# Nanobody variants against a chemoreceptor zinc-binding domain

The target is a chemoreceptor zinc-binding domain-containing protein from Gammaproteobacteria.

Target sequence: MSSIANTIYQAIVNHTHWKKHLHDIIKQGGNPDDFAIEQDQFDNWLKTNAKELSQYEHYSKVVELNRKLHYEAQKIIHLALSGKPTEAKALIEYGSDFEHLSQNLVQNIIAWHDIVIGKKQQQG

Starting nanobody, numbered sequentially along the chain: QLQLVESGGGLVQAGGSMRLSCAASRNIGPFAMGWHRQAPGKQRELVAKIILGRAEYADSVKGRFTISRDNTKNTVYLQMNSLKVEDTAVYYCAAEDLLTLDGYWGQGTQVTVSS

Modelled complex:
Amino acid sequence: MSSIANTIYQAIVNHTHWKKHLHDIIKQGGNPDDFAIEQDQFDNWLKTNAKELSQYEHYSKVVELNRKLHYEAQKIIHLALSGKPTEAKALIEYGSDFEHLSQNLVQNIIAWHDIVIGKKQQQG
Amino acid sequence: QLQLVESGGGLVQAGGSMRLSCAASRNIGPFAMGWHRQAPGKQRELVAKIILGRAEYADSVKGRFTISRDNTKNTVYLQMNSLKVEDTAVYYCAAEDLLTLDGYWGQGTQVTVSS
Repeated sequence: MSSIANTIYQAIVNHTHWKKHLHDIIKQGGNPDDFAIEQDQFDNWLKTNAKELSQYEHYSKVVELNRKLHYEAQKIIHLALSGKPTEAKALIEYGSDFEHLSQNLVQNIIAWHDIVIGKKQQQG
Repeated sequence: QLQLVESGGGLVQAGGSMRLSCAASRNIGPFAMGWHRQAPGKQRELVAKIILGRAEYADSVKGRFTISRDNTKNTVYLQMNSLKVEDTAVYYCAAEDLLTLDGYWGQGTQVTVSS
């Protein structure tokens, strides 16, 4: 498994944890520092490796979607921790900009992973 | 919206092998798939999961169990070898949509390992 494939795999796994953590912050509060750490790993990898990663067609779309999603997440966190969890929930529920960005991001990351692993793919 | 149906369970002697199948009602490509088990009087525990072709296992089953998936048949398998009495449980197929995080469970299939 290439280093890129491994990082992308971990990004998908970490994204699910990140979304669950955001829902928990809305429901019962939480520590935003832990949430920021989860967010930073993938973002830092995308920036640090831009030259190598830009050869892949999915790279620029993933960078764009990741940036937009984190902007939406910051609005949601602000509301949740400012005593407005009902408003925060509205921004993360079905049909929201957050959900559309999250799903689009995950779809692109999965497609990117498929491209990367296709060079050594055999029946699984 | 996703239905999961387990099959292949039953009675097996200790040391034996058994293969479980989980048929999904639609494409499982965007799902994290897994097997959980619940022994009498115990909490349900993760046994194995497979995400994007990578398998992970509980320590108690490593080296004995293998999870695999066939996306063309929308089916996930759990091959169980070197079975022990402590593997006796109801085994549940589980799926989590990687996009929405919605979770789905099958009804379970009984595996009984006799000494």

All structures and binding outcomes here are computed predictions, not measurements.

## The three binding loops

Is the E96->D/L99->V candidate a stronger binder than the starting nanobody?

Prediction: No, it is expected to be weaker. In CDR3, binder E96 forms a salt bridge with target K20, while binder L99 makes a backbone hydrogen bond to target K19 and rests against Q103, V106 and Q107. With both side chains shortened, the nanobody cannot be placed reliably. Lost reach is a plausible cause, though neither mutation is tested alone. The start remains the template, the best design so far, on which the next candidate is built.

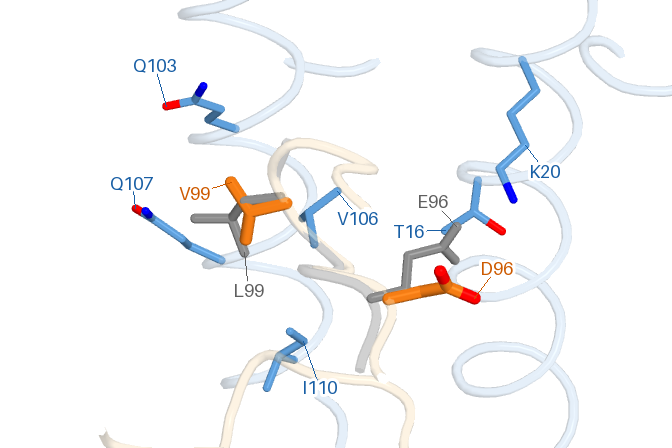
Binder E96->D/L99->V, with old side chains gray, new ones orange, and target residues including K20, Q103, V106 and Q107 blue. Dashes in these pictures mark polar contacts in a single prediction; the description keeps to bonds found in a majority of the models.

Would G53->N/E56->D leave the target bound more firmly than the template does?

Prediction: Yes, more firmly, as modelled. In CDR2, binder G53 has no steady contact, whereas N53 brushes target H113 and I117. Binder position 56 only grazes target Y9 with either acid. Such light contacts do not explain the gain or show which mutation supplies it. Both enter the template.

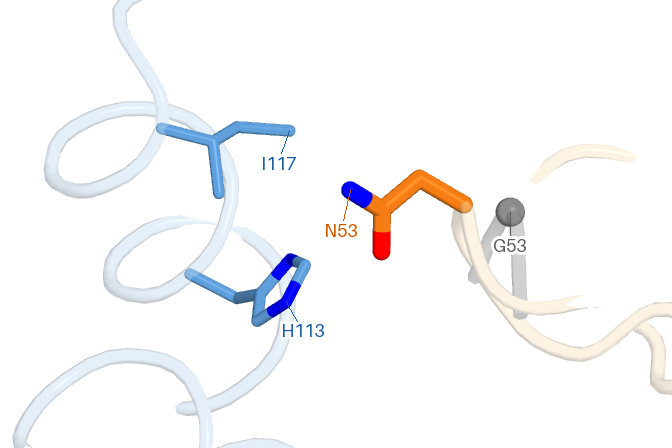
Binder G53->N beside target H113 and I117.

Does G29->K strengthen binding to the target?

Prediction: Yes, it strengthens predicted binding. The glycine in CDR1 makes no lasting contact, but lysine forms a salt bridge with target D114. Its long, positively charged side chain probably helps by reaching an acid that the binder had left unpaired. K29 joins the template.

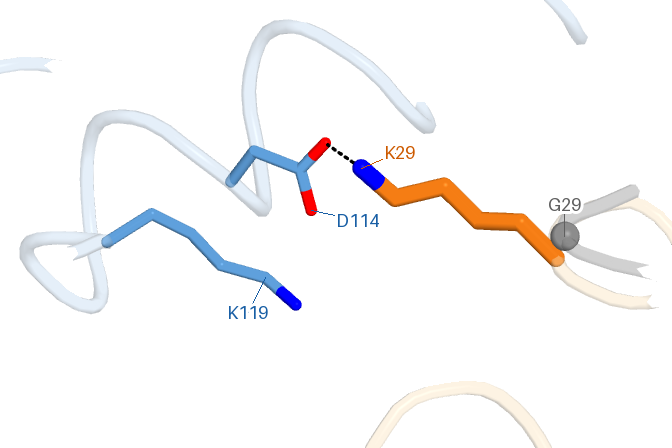
Binder G29->K with target D114 and K119.

True or false: relative to the template, I51->M/R54->N/L101->I would favor binding.

Prediction: False; it is expected to disfavor binding. In CDR2, binder I51 packs against target Y9, and methionine extends that contact to I12 and V13. Binder N54 still meets target Y9 but lacks the arginine's hydrogen bond to target N6. In CDR3, isoleucine at 101 keeps target K19 and K20 but loses T16. Binder L52 also trades target I12 for Y9. The losses seem to outweigh the added packing, although no single mutation can be blamed. The template stands.

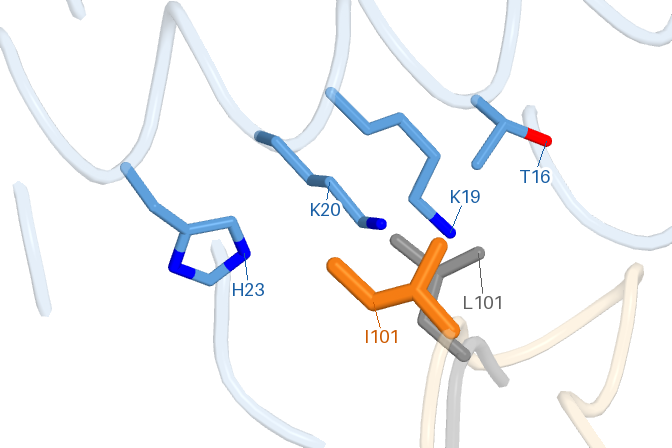
Binder L101->I among target T16, K19, K20 and H23.

Is the K29->Y candidate a stronger binder?

Prediction: No, it is modelled as weaker. Tyrosine lies against target D114 and hydrogen-bonds to it, but the salt bridge is gone, and binder L52 loses contact with target I12 and I110. A neutral hydrogen bond appears to be a poor substitute for a charge pair here. The template keeps K29.

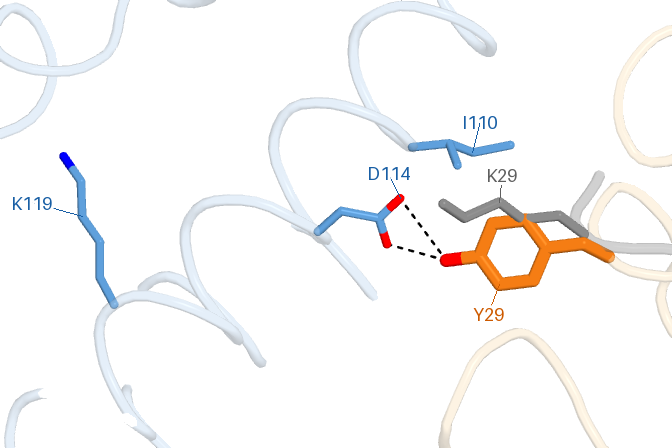
Binder K29->Y near target I110, D114 and K119.

Would K29->R/P30->Y/G103->D hold the target more firmly than the template does?

Prediction: Yes, the computed hold is firmer. Arginine preserves the salt bridge with target D114. Next door, binder P30 only skims target I110, while the larger tyrosine packs against both Q107 and I110. Binder position 103, in CDR3, has no steady contact before or after, and binder R54 gains packing against target N6. An aromatic ring covering more of the target helix is an attractive explanation, but its effect is not isolated. All three mutations are carried forward.

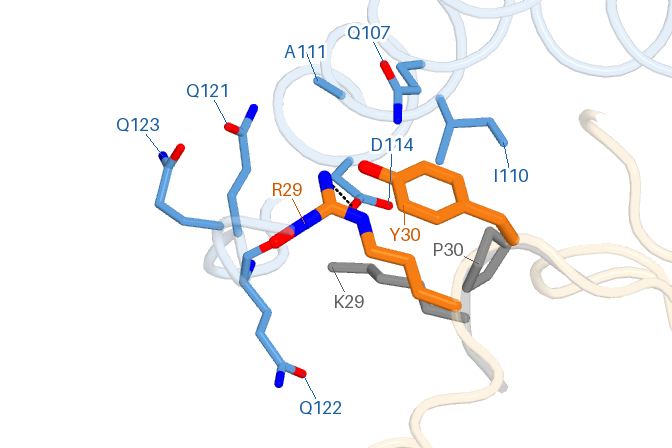
Binder K29->R/P30->Y with target residues including Q107, I110, A111 and D114.

## The packing surfaces and their polar neighbors

Does L99->F strengthen the nanobody's binding?

Prediction: No, predicted binding gets weaker. Like leucine, phenylalanine makes the backbone hydrogen bond to target K19 and sits against Q103, V106 and Q107, so the contacts alone do not explain the decline. A flat, rigid ring may fit this helical surface less well than a branched aliphatic chain. L99 stays.

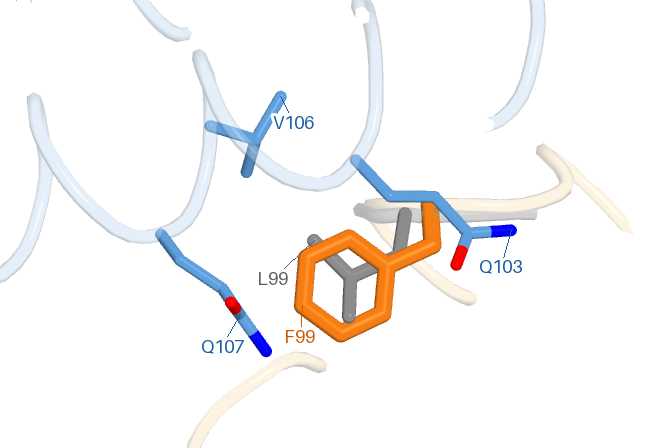
Binder L99->F against target Q103, V106 and Q107.

True or false: L52->M would improve on the template's binding.

Prediction: False; modelled binding is essentially unaffected. Binder L52, in CDR2, lies against target I12, I110 and H113. Methionine keeps these partners and adds target Y9, to which binder D56 now hydrogen-bonds. This largely hydrophobic patch seems to accept a flexible side chain of similar size, but the extra contacts bring no clear benefit. The template retains leucine.

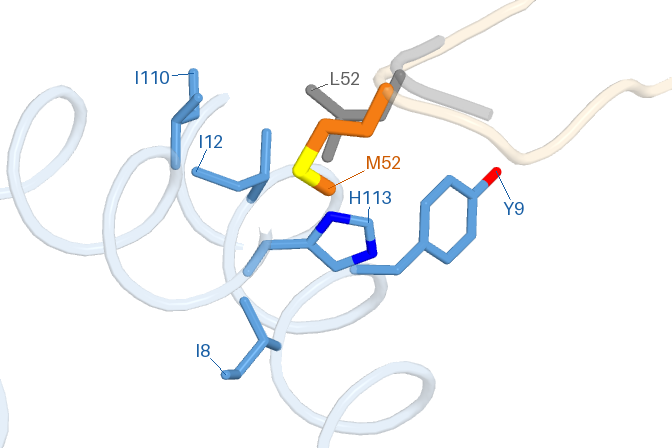
Binder L52->M amid target I8, Y9, I12, I110 and H113.

Is the R54->P/D56->A candidate a stronger binder?

Prediction: No, it is predicted to be far weaker. In the template, binder R54 hydrogen-bonds to target N6 and packs against N6 and Y9, while binder D56 hardly meets Y9. The candidate has no dependable bound arrangement from which to read new contacts. Proline removes the arginine's hydrogen-bonding groups and constrains the backbone, which could distort CDR2, though the alanine may contribute too. Neither is kept.

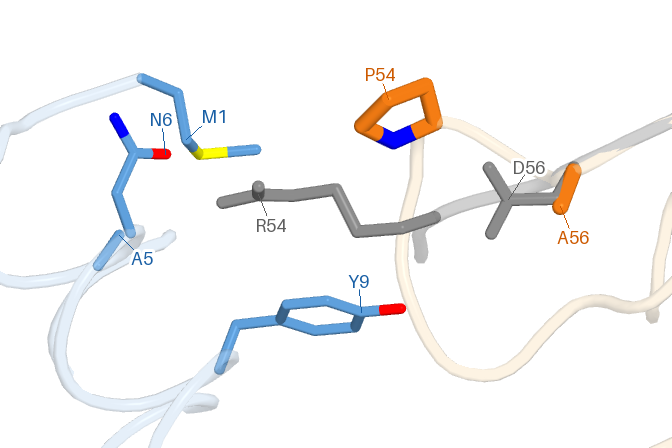
Binder R54->P/D56->A laid onto the template's pose, with target M1, A5, N6 and Y9.

Would L52->F/D56->I/L99->W leave the target more firmly bound?

Prediction: No, far less firmly, as computed. Binder L52 normally fits against target I12, I110 and H113, and binder L99 against target Q103, V106 and Q107. Both become bulky aromatics, while the binder's acid near target Y9 turns hydrophobic. No trustworthy placement emerges, so crowding at the leucine sites is only an inference. The template is unchanged.

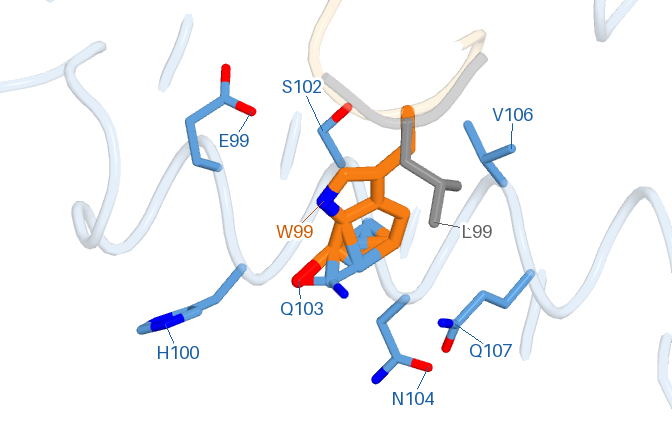
Binder L99->W with target residues including E99, Q103, V106 and Q107.

Does T100->Y strengthen binding?

Prediction: No, binding is expected to weaken. Binder T100, in CDR3, makes only glancing contact with target Q103. Tyrosine packs against target Y94 and Q103 and adds a hydrogen bond to the latter. The richer contacts do not account for the result; perhaps accommodating the ring strains the loop. T100 stays in the template.

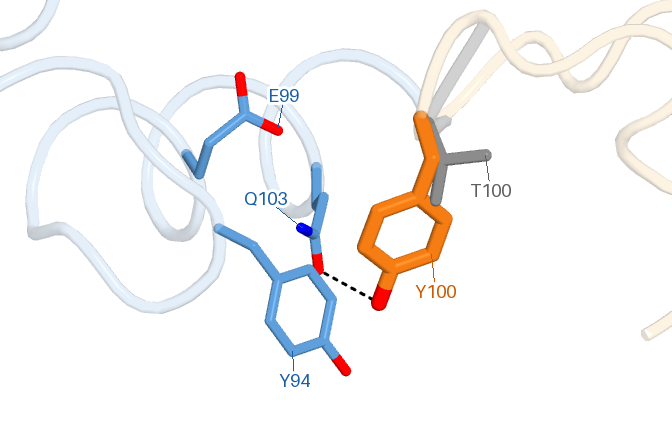
Binder T100->Y near target Y94, E99 and Q103.

## The contacts of CDR1 and CDR3

True or false: relative to the template, R29->A/Y30->P/N53->S would favor binding.

Prediction: False; it is predicted to disfavor binding heavily. The mutations remove the charge that pairs with target D114, the ring that covers target Q107 and I110, and the asparagine that brushes target H113 and I117. The resulting complex is too uncertain to describe. Stripping CDR1 of its contacting side chains probably matters, but the three effects cannot be separated. The template stands.

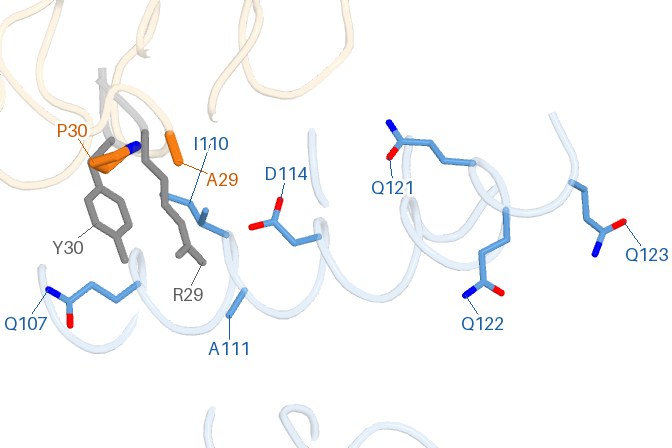
Binder R29->A/Y30->P with target residues including Q107, I110 and D114.

Is the L52->G/L101->F candidate a stronger binder?

Prediction: No, it is modelled as far weaker. Glycine leaves CDR2 without the side chain that meets target I12, I110 and H113. Phenylalanine puts a ring where binder L101 lies along target T16, K19 and K20, presumably using the lysines' hydrocarbon stems. No reliable binding position is found. Lost packing, a looser loop or an ill-fitting ring could each contribute, and both leucines are retained.

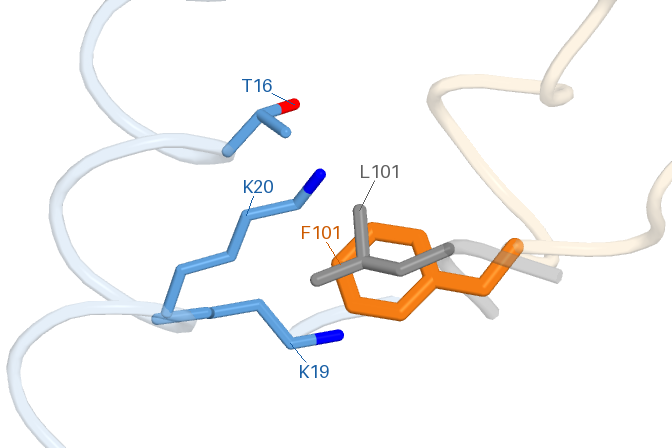
Binder L101->F beside target T16, K19 and K20.

Would E96->D/L99->D grip the target more firmly than the template does?

Prediction: No, the predicted grip is less firm. The shorter acid at binder position 96 loses the salt bridge to target K20 and has no steady partner. Binder D99 keeps the backbone hydrogen bond to target K19, adds a salt bridge with it, and hydrogen-bonds to target S102 and the backbone of Q103. Its packing shifts to target S102, Q103 and V106, but it also sits close to the negatively charged target E99. That repulsion, the cost of burying a charge and the lost K20 pairing may together outweigh the new bonds. Neither mutation is adopted.

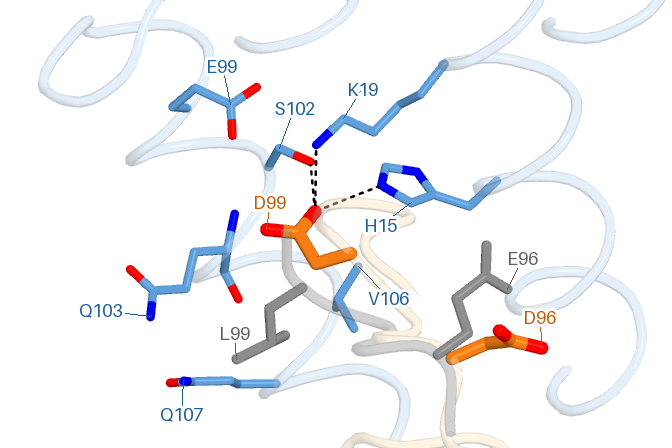
Binder E96->D/L99->D with target residues including K19, E99, S102 and Q103.

Does N27->P/L99->D strengthen binding to the target?

Prediction: No, computed binding gets far weaker. Binder D99 again gives up the leucine's contact with target Q107, gains polar bonds to K19, S102 and Q103, and approaches target E99. Binder position 27, in CDR1, has no steady contact as either residue, so contacts do not explain why this drop is larger. Proline might reshape the loop carrying binder R29 and Y30. The template remains as it is.

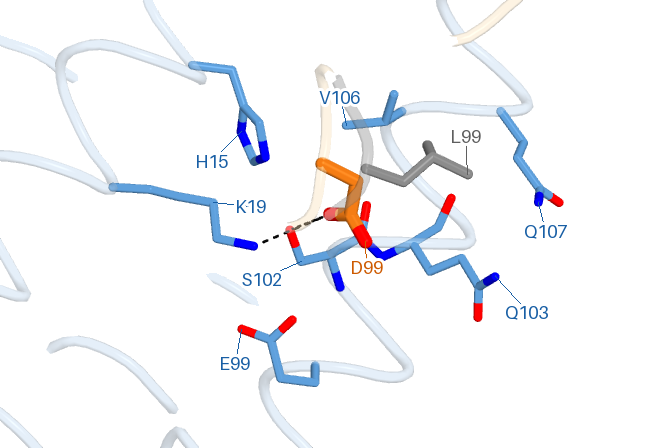
Binder L99->D among target residues including K19, E99, S102, Q103 and V106.

## CDR2 around target Y9

True or false: I51->L would favor binding relative to the template.

Prediction: False; expected binding is about the same. Isoleucine and leucine both rest against target Y9. They match in size and differ in branching, which suggests that this contact tolerates some variation in hydrophobic shape. The template keeps I51.

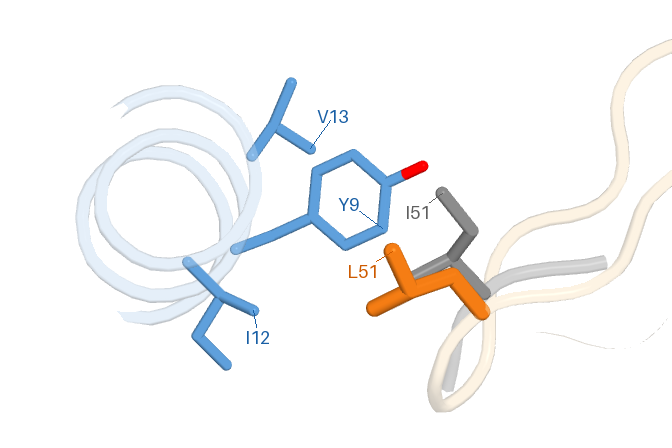
Binder I51->L with target Y9, I12 and V13.

Is the D56->G candidate a stronger binder?

Prediction: No, it is predicted to bind about as well. Binder D56 only grazes target Y9, and glycine makes no steady contact, so this side chain seems to contribute little. D56 stays in the template.

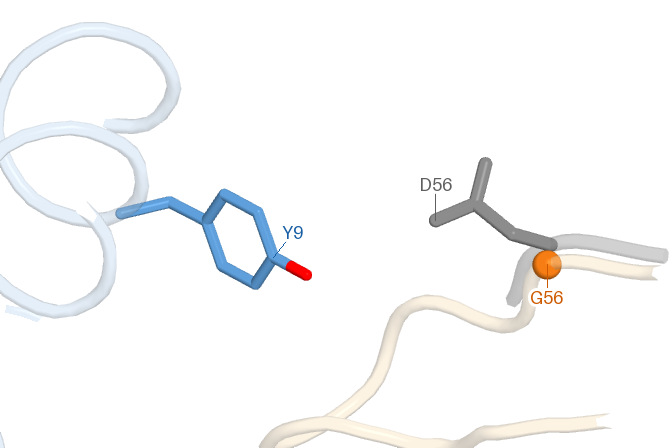
Binder D56->G near target Y9.

## The whole interface

The best design is the template formed by the K29->R/P30->Y/G103->D candidate. It differs from the start by G29->R/P30->Y/G53->N/E56->D/G103->D and is predicted to bind far better, with a confidently modelled interface.

Final sequence: QLQLVESGGGLVQAGGSMRLSCAASRNIRYFAMGWHRQAPGKQRELVAKIILNRADYADSVKGRFTISRDNTKNTVYLQMNSLKVEDTAVYYCAAEDLLTLDDYWGQGTQVTVSS

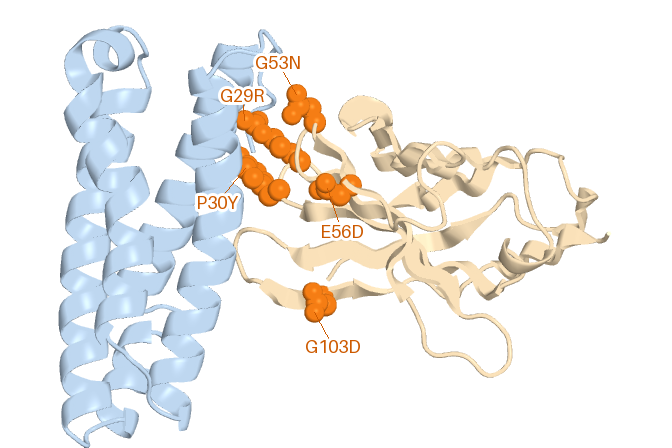
The final complex, with the target pale blue, the binder pale orange, and side chains that differ from the start as orange spheres.

The predictions favor a binder that engages this helical surface with all three loops. In CDR1, they favor a long, positive side chain at position 29 to pair with target D114: lysine helps on its own, and arginine keeps the bridge. Tyrosine at binder position 30 covers target Q107 and I110, although its benefit is seen only alongside other mutations.

In CDR2, the predictions favor medium-sized hydrophobic residues: isoleucine or leucine at 51 against target Y9, and leucine or methionine at 52 against target I12, I110 and H113. Binder R54 supplies a hydrogen bond to target N6, whereas the side chain at binder position 56 appears dispensable.

In CDR3, the favored arrangement has glutamate at 96 reaching target K20, with leucines at 98 against target I12, at 99 against target Q103, V106 and Q107, and at 101 against target T16, K19 and K20.

Single mutations argue against tyrosine at binder positions 29 and 100 and phenylalanine at 99. Combined mutations argue, less directly, against shortening binder E96, replacing R54, putting glycine or phenylalanine at 52, proline at 27, or valine, tryptophan or aspartate at 99, and exchanging L101 for isoleucine or phenylalanine. Added contacts alone are a poor guide: the predictions favor well-fitted aliphatic packing, flanked by charged side chains long enough to reach their partners.